The target is an F5/8 type C domain-containing protein from Nematostella vectensis.

Target sequence: MRLNVILTEEARALGMEDYRIKDDQITQSSYYFDYYMGKYARLNLDANSTSPRAWIAHGSDHEKWIQIDLKRLVIVTKVQTQGSTGADNWITSFTISYSLDGTNWSVYQEGGVDKVFVGVTHNHQVVDTVLSQPIKTKLLRITTVTCHFSCALRLEVYGYDAD

Starting minibinder: DDDDVPTPDELVAQMQAYLAILLEYLRTGDASTEDGRLFAKMTRAEAEQDAANFQRQLAQQAERRRRQ

A model of the two together, with the target as the first chain:
Amino acid sequence: MRLNVILTEEARALGMEDYRIKDDQITQSSYYFDYYMGKYARLNLDANSTSPRAWIAHGSDHEKWIQIDLKRLVIVTKVQTQGSTGADNWITSFTISYSLDGTNWSVYQEGGVDKVFVGVTHNHQVVDTVLSQPIKTKLLRITTVTCHFSCALRLEVYGYDAD
Amino acid sequence: DDDDVPTPDELVAQMQAYLAILLEYLRTGDASTEDGRLFAKMTRAEAEQDAANFQRQLAQQAERRRRQ
Repeated sequence: MRLNVILTEEARALGMEDYRIKDDQITQSSYYFDYYMGKYARLNLDANSTSPRAWIAHGSDHEKWIQIDLKRLVIVTKVQTQGSTGADNWITSFTISYSLDGTNWSVYQEGGVDKVFVGVTHNHQVVDTVLSQPIKTKLLRITTVTCHFSCALRLEVYGYDAD
Repeated sequence: DDDDVPTPDELVAQMQAYLAILLEYLRTGDASTEDGRLFAKMTRAEAEQDAANFQRQLAQQAERRRRQ
């Protein structure tokens, strides 16, 4: 059996947690209150808060997506997901979609079928979702499929620049 | 200024205000008002669940206050 070892560009956090992804790069389909906007969907934000903090999609919203405009062509290899601080709100499953132009979107698939990823089981847990087929894209959406109570999300995106 | 974290009292006030207009919507079914339009795409079951979620959250915040 022949083993091929391919050295690729080292994947790294793209900047949700440390604000390299700026607030104006983040949009959402809905939110309850201003401090639940998508710009607060930063991994580990307010980690010690007893108040709920995250992006929280409005209960009337049947789209329930958050979008990151990476502003450049990126190879996305992994996302991390987390629920809210302070309260029992989190997503339990989600899909990923991507676009080069913000108009034409593809849903990430495995085996020709839209992949539904497992979310978290409690609010502070960080779940790694490794993409078996990394996504070359400029924009990324995470769309909520199922939730525990309210659909709350904090996240990070991993990858590297596409050259 | 990325740390705009509400105080517990500020969050409770926002949750109470939201719950009040949601409960009024559940009583009247009137989606034509400015407040009622927030709920127009919800089924009744979805609105009832949303209200229960906020009632639960408010009860948790009240319990924390009793311990302080």

Every structure here is a computer model, and every effect on binding is predicted from those models rather than measured.

What does E10Q/Y18R/E46Q do to the starting design? Predicted binding is much weaker, and the model cannot place the binder reliably. Binder Glu10 has no steady contact to lose, but Tyr18 in helix 1 lies against target Tyr32, Phe33 and His58, hydrogen-bonding to the last, and Glu46 in helix 3 bonds to target His62. Arginine may be a poor substitute for a ring among these aromatics, though the swaps cannot be judged separately.

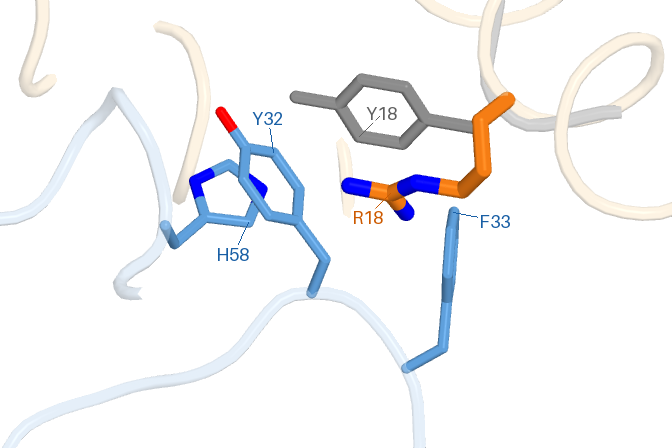
Y18R overlaid on the earlier pose, with the old side chain gray, the new one orange, and target Tyr32, Phe33 and His58 blue. Only one of the repeated predictions is pictured each time, with dashes for its possible hydrogen bonds; the discussion ignores those that don't recur across predictions.

How does D2R/N53L/F54S fare? It scores far below the current lead, with no dependable pose. Binder Asp2 only grazes target Tyr40, whereas in helix 3, Asn53 rests on target Phe149 and Phe54 on target Tyr32 and Phe33. Shrinking Phe54 to serine plausibly leaves that aromatic pair uncovered.

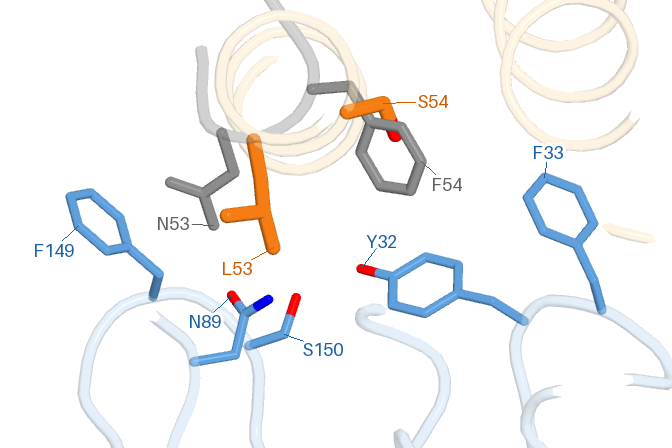
N53L and F54S near target Tyr32, Phe33 and Phe149.

What happens with M15K/Q57L? The calculation strongly disfavors it and settles on no clear arrangement. Binder Met15 in helix 1 only brushes target Phe33, and Gln57 in helix 3 skims target Pro52, Ala87 and Asn89. Such light contacts do not explain the loss, although a lysine charge near the phenylalanine could be costly.

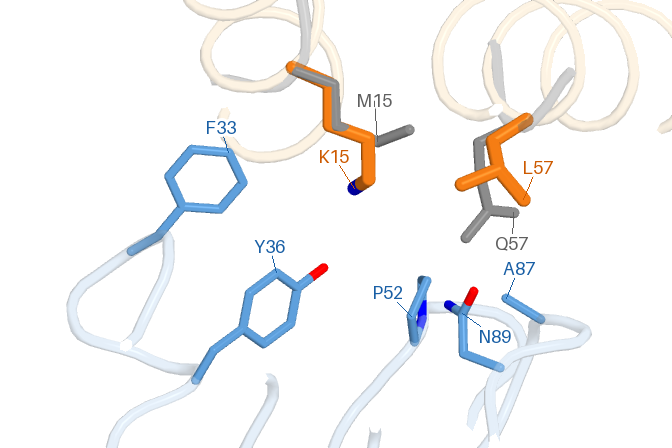
M15K and Q57L overlaid on the earlier pose, near target Phe33, Pro52 and Asn89.

Does D2S, in the N-terminal loop, make a difference? Predicted binding is about the same. Ser2 turns a glancing contact with target Tyr40 into a backbone hydrogen bond, while binder Leu11 leaves target Ser51. The swap is not kept.

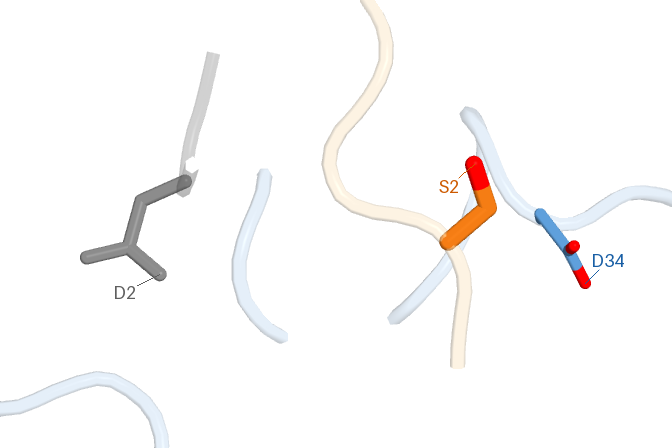
D2S near target Asp34, with the old binder overlaid on the new pose.

And T7D, just before helix 1? Predicted binding is stronger, and this becomes the current lead. Neither side chain touches the target steadily, so the effect looks indirect: aspartate may stabilize the start of the helix. Nearby, binder Pro6 gains packing on target Arg53, Glu10 bonds to target Tyr35, and Leu11 exchanges target Ser51 for Tyr36.

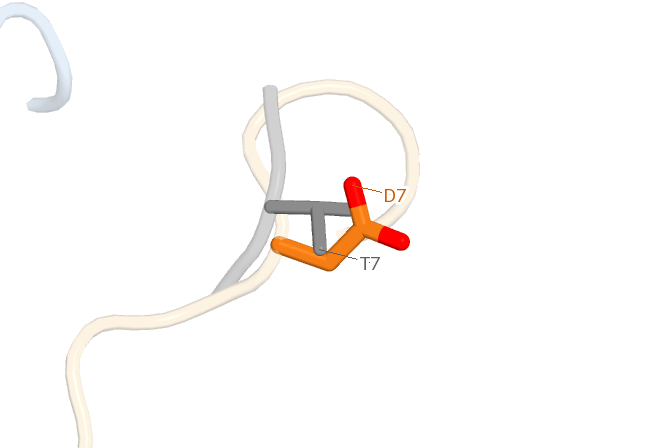
T7D, with no target residue close enough to be drawn.

With Asp7 in place, what comes of F54K/Q57H? It scores far below the current lead, and its placement is uncertain. In the lead, binder Phe54 covers target Tyr32 and Phe33, and Gln57 hydrogen-bonds to target Asn89 and Ser150. Both replacements of Phe54 accompany large losses, which suggests a need for its nonpolar ring, though neither is tested alone.

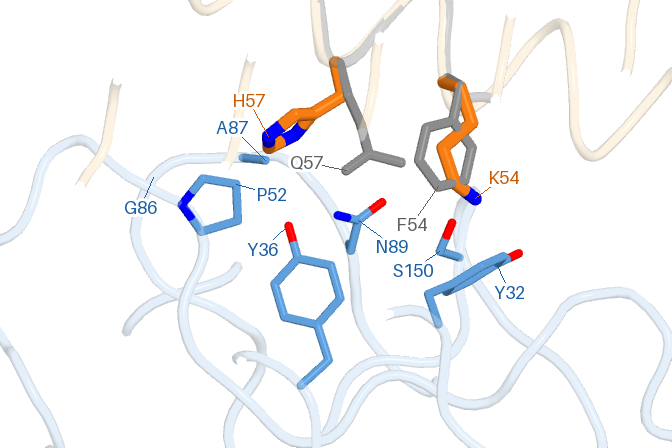
F54K and Q57H overlaid on the earlier pose, near target Tyr32, Asn89 and Ser150.

How do the loop swaps M42I/Q68L turn out? Predicted binding is far weaker, without a trustworthy model of the complex. Binder Met42 lies over target Gly59 and Ser60, and the terminal Gln68 leans on target Thr50. Branched isoleucine may fit that loop less well than flexible methionine, but either swap could be responsible.

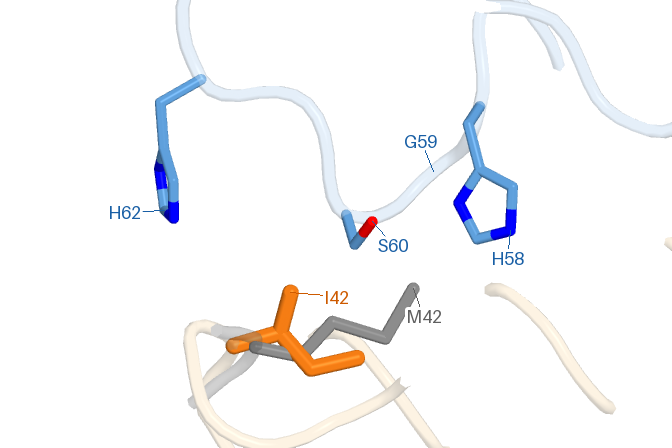
M42I near target His58, Gly59, Ser60 and His62.

What is the result of E10F/E46D/Q68F? The calculation heavily disfavors it and leaves the pose unresolved. Binder Glu10 hydrogen-bonds to target Tyr35, which phenylalanine's side chain cannot do. Glu46 bonds to target His62, perhaps beyond the reach of the shorter aspartate, and Gln68 rests on target Thr50.

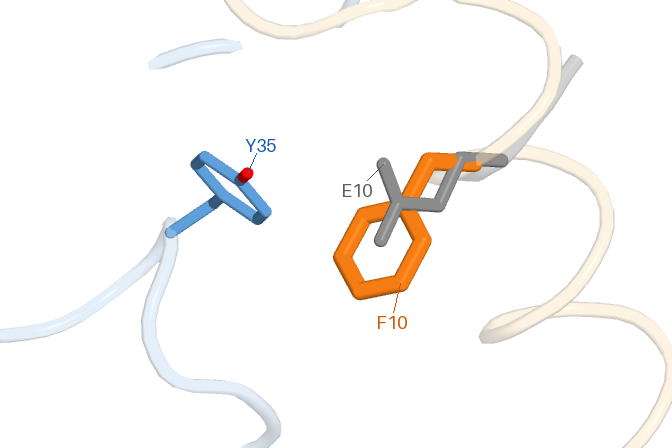
E10F beside target Tyr35.

Where does Q14K/Y18N/D50K rank? It scores far below the current lead, with no convincing docked position. All three binder positions face the target's aromatic patch: Gln14 meets Phe33 and Tyr35, Tyr18 meets Tyr32, Phe33 and His58, and Asp50 hydrogen-bonds to Tyr32. Removing a ring and introducing two positive charges probably spoils both packing and polar pairing.

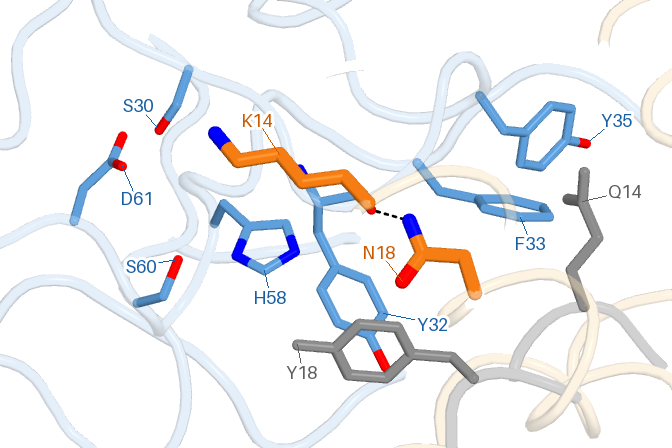
Q14K and Y18N near target Tyr32, Phe33, Tyr35 and His58.

What about N53E/Q60R, both in helix 3? Predicted binding is much weaker, and no reliable pose emerges. Binder Asn53 bonds to the backbone of target Phe149, and Gln60 to both the backbone and side chain of target Asp88. Arginine might seem a natural partner for aspartate, but a neutral amide can both donate and accept hydrogen bonds, which may suit these sites better.

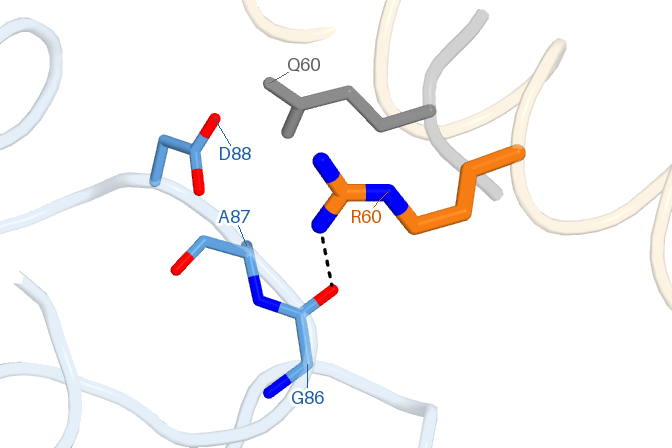
Q60R near target Gly86, Ala87 and Asp88.

How does the calculation treat D3N/E46L? It strongly disfavors the pair and cannot position the binder with confidence. Binder Asp3 has no lasting target contact, so suspicion falls on Glu46, whose hydrogen bond to target His62 leucine cannot make. Glutamine, aspartate and leucine at this position all appear in large losses, always alongside other swaps.

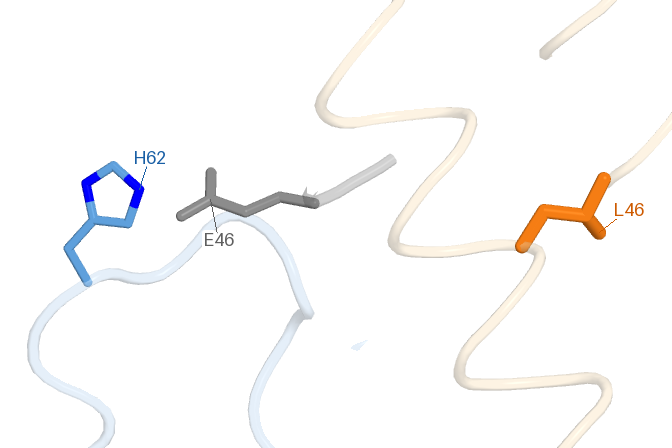
E46L overlaid on the earlier pose, beside target His62.

What does R64K do, late in helix 3? It scores about level with the current lead and is set aside. Binder Arg64 bonds to the backbone of target Gly86 and forms a salt bridge with target Asp88. Lys64 keeps the Gly86 bond and adds one to the target's Thr50 backbone, while binder Arg56 picks up a salt bridge to Asp88, perhaps evening out the exchange.

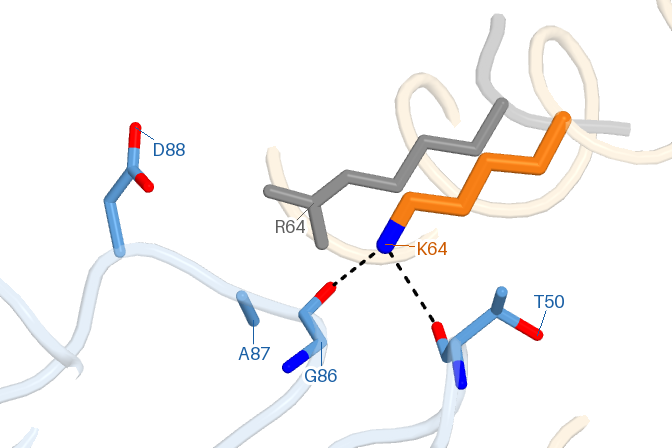
R64K near target Thr50, Gly86 and Asp88.

Next, what is the effect of D3Q/P8K/L11F? Predicted binding is far weaker, and the binder's placement is in doubt. Binder Asp3 makes no steady contact, Pro8 grazes target Ser51, and Leu11 sits against target Tyr35, Tyr36 and Pro52. Losing a rigid proline at the start of helix 1 might unsettle this region, but the contacts identify no single cause.

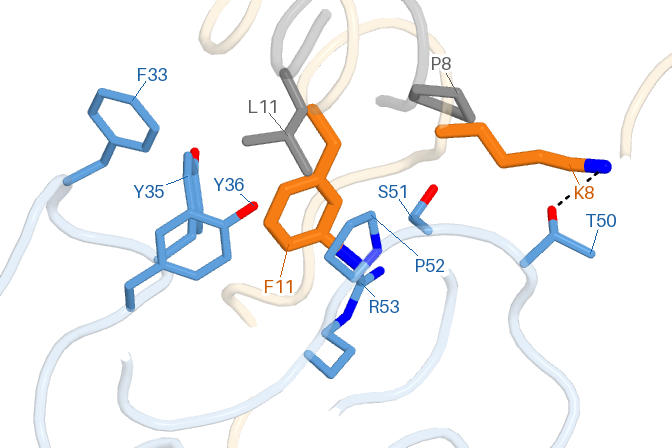
P8K and L11F near target Tyr35, Tyr36, Ser51 and Pro52.

How does L11F/Q57G/R64K compare? It scores above the current lead and replaces it. Binder Phe11 packs against target Tyr35 and Pro52, partners that suit an aromatic ring, so phenylalanine alone is unlikely to explain the previous round. Lys64 bonds to the backbone of target Thr85 and Gly86, without arginine's salt bridge. Gly57 gives up the bonds to target Asn89 and Ser150, which appear dispensable here, and binder Gln61 stops packing on target Pro52. No single swap can claim the gain.

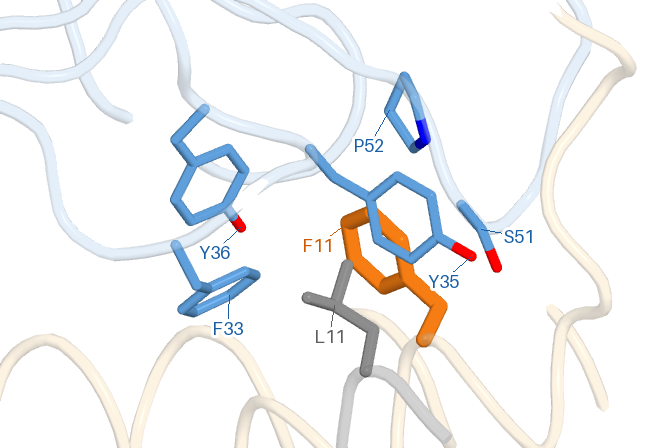
L11F near target Tyr35, Tyr36 and Pro52.

From this design, where does D3Q/K64Q lead? Predicted binding is weaker. Gln64 loses lysine's bonds to the target's Thr85 and Gly86 backbone and only brushes that area. Gln3 loses a faint contact with target Arg53, and binder Asp2 comes close to the like-charged target Asp46. Since arginine and lysine perform alike at position 64, positive charge may matter there, though both swaps could contribute.

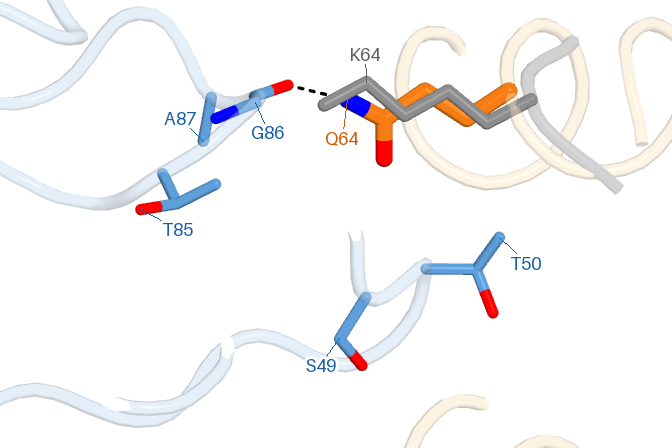
K64Q near target Thr50, Thr85 and Gly86.

What follows from L38I/Q61N? The calculation favors it, making it the current lead. In helix 2, Ile38 only skims target His58 and Ser60, against which leucine had packed. In helix 3, the shorter Asn61 keeps glutamine's bond to the backbone of target Thr50. Elsewhere, binder Pro6 gains packing and a backbone hydrogen bond with target Ser51, so the benefit may come from a subtle reseating of the binder.

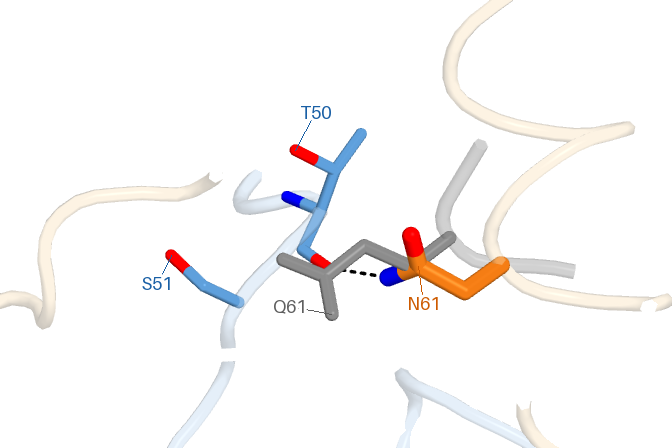
Q61N near target Thr50 and Ser51.

How does D4E/F11L/Q14M perform? It scores below the current lead. Glu4 loses the backbone bond to target Arg53. Leu11 still meets target Tyr35, Tyr36 and Ser51, but lacks Phe11's contact with target Pro52 and backbone bond to Tyr35. Met14 preserves the packing on target Phe33 and Tyr35 without glutamine's hydrogen bond. Binder Pro6 also leaves target Ser51, and Lys64 leaves target Thr85. New contacts from binder Glu10 to Tyr35 and Met15 to Pro52 apparently do not compensate.

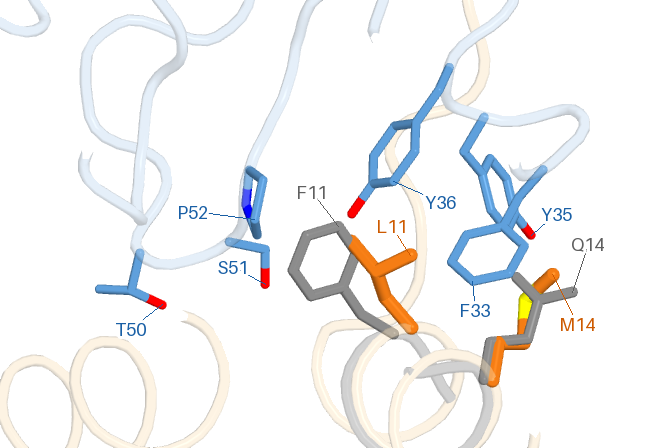
F11L and Q14M near target Phe33, Tyr35 and Pro52.

What does F11S do by itself? Predicted binding is much weaker. Binder Phe11 spans target Tyr35, Tyr36, Ser51 and Pro52, whereas Ser11 reaches only Tyr35. Binder Pro6 also loses target Ser51 and Arg53, although Lys64 gains packing on target Thr50. This lone swap suggests that a bulky nonpolar side chain both fills the site and steadies the neighboring binder loop.

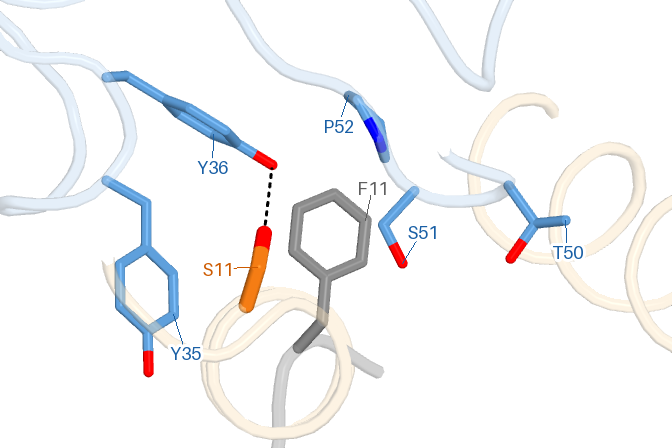
F11S near target Tyr35, Tyr36, Ser51 and Pro52.

The best design overall carries T7D/L11F/L38I/Q57G/Q61N/R64K. It scores far above the starting design, and its interface is modelled with confidence.

Final sequence: DDDDVPDPDEFVAQMQAYLAILLEYLRTGDASTEDGRIFAKMTRAEAEQDAANFQRGLAQNAEKRRRQ

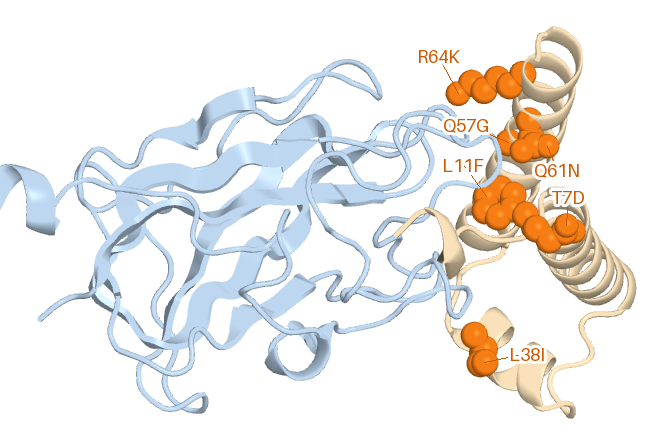
The final complex, with the target pale blue, the binder pale orange, and side chains that differ from the start as orange spheres.

For this target, the predictions favor a binder that covers its aromatic loops with large side chains: Phe11 against target Tyr35, Tyr36 and Pro52, and Tyr18 and Phe54 against target Tyr32 and Phe33. Around these, they favor binder Gln14 and Asp50 as hydrogen-bond partners for the target's tyrosines, Met42 over target Gly59 and Ser60, and Asn53 and Arg56 on target Phe149. Further along helix 3, the amides Gln60 and Asn61 suit target Asp88 and Thr50, and a positive side chain at 64 suits the backbone around target Gly86. At the N-terminus, Asp7 is favored, with Pro6 lying on target Ser51 and Arg53.

The calculations argue against small or charged replacements for the binder's aromatic residues, and against giving up its polar contacts at positions 14, 50 and 64. Glu46 is also safer left alone, although its bond to target His62 is not among the final design's main contacts. The evidence is firmest for bulk at position 11 and aspartate at position 7, since most other preferences rest on swaps made in combination.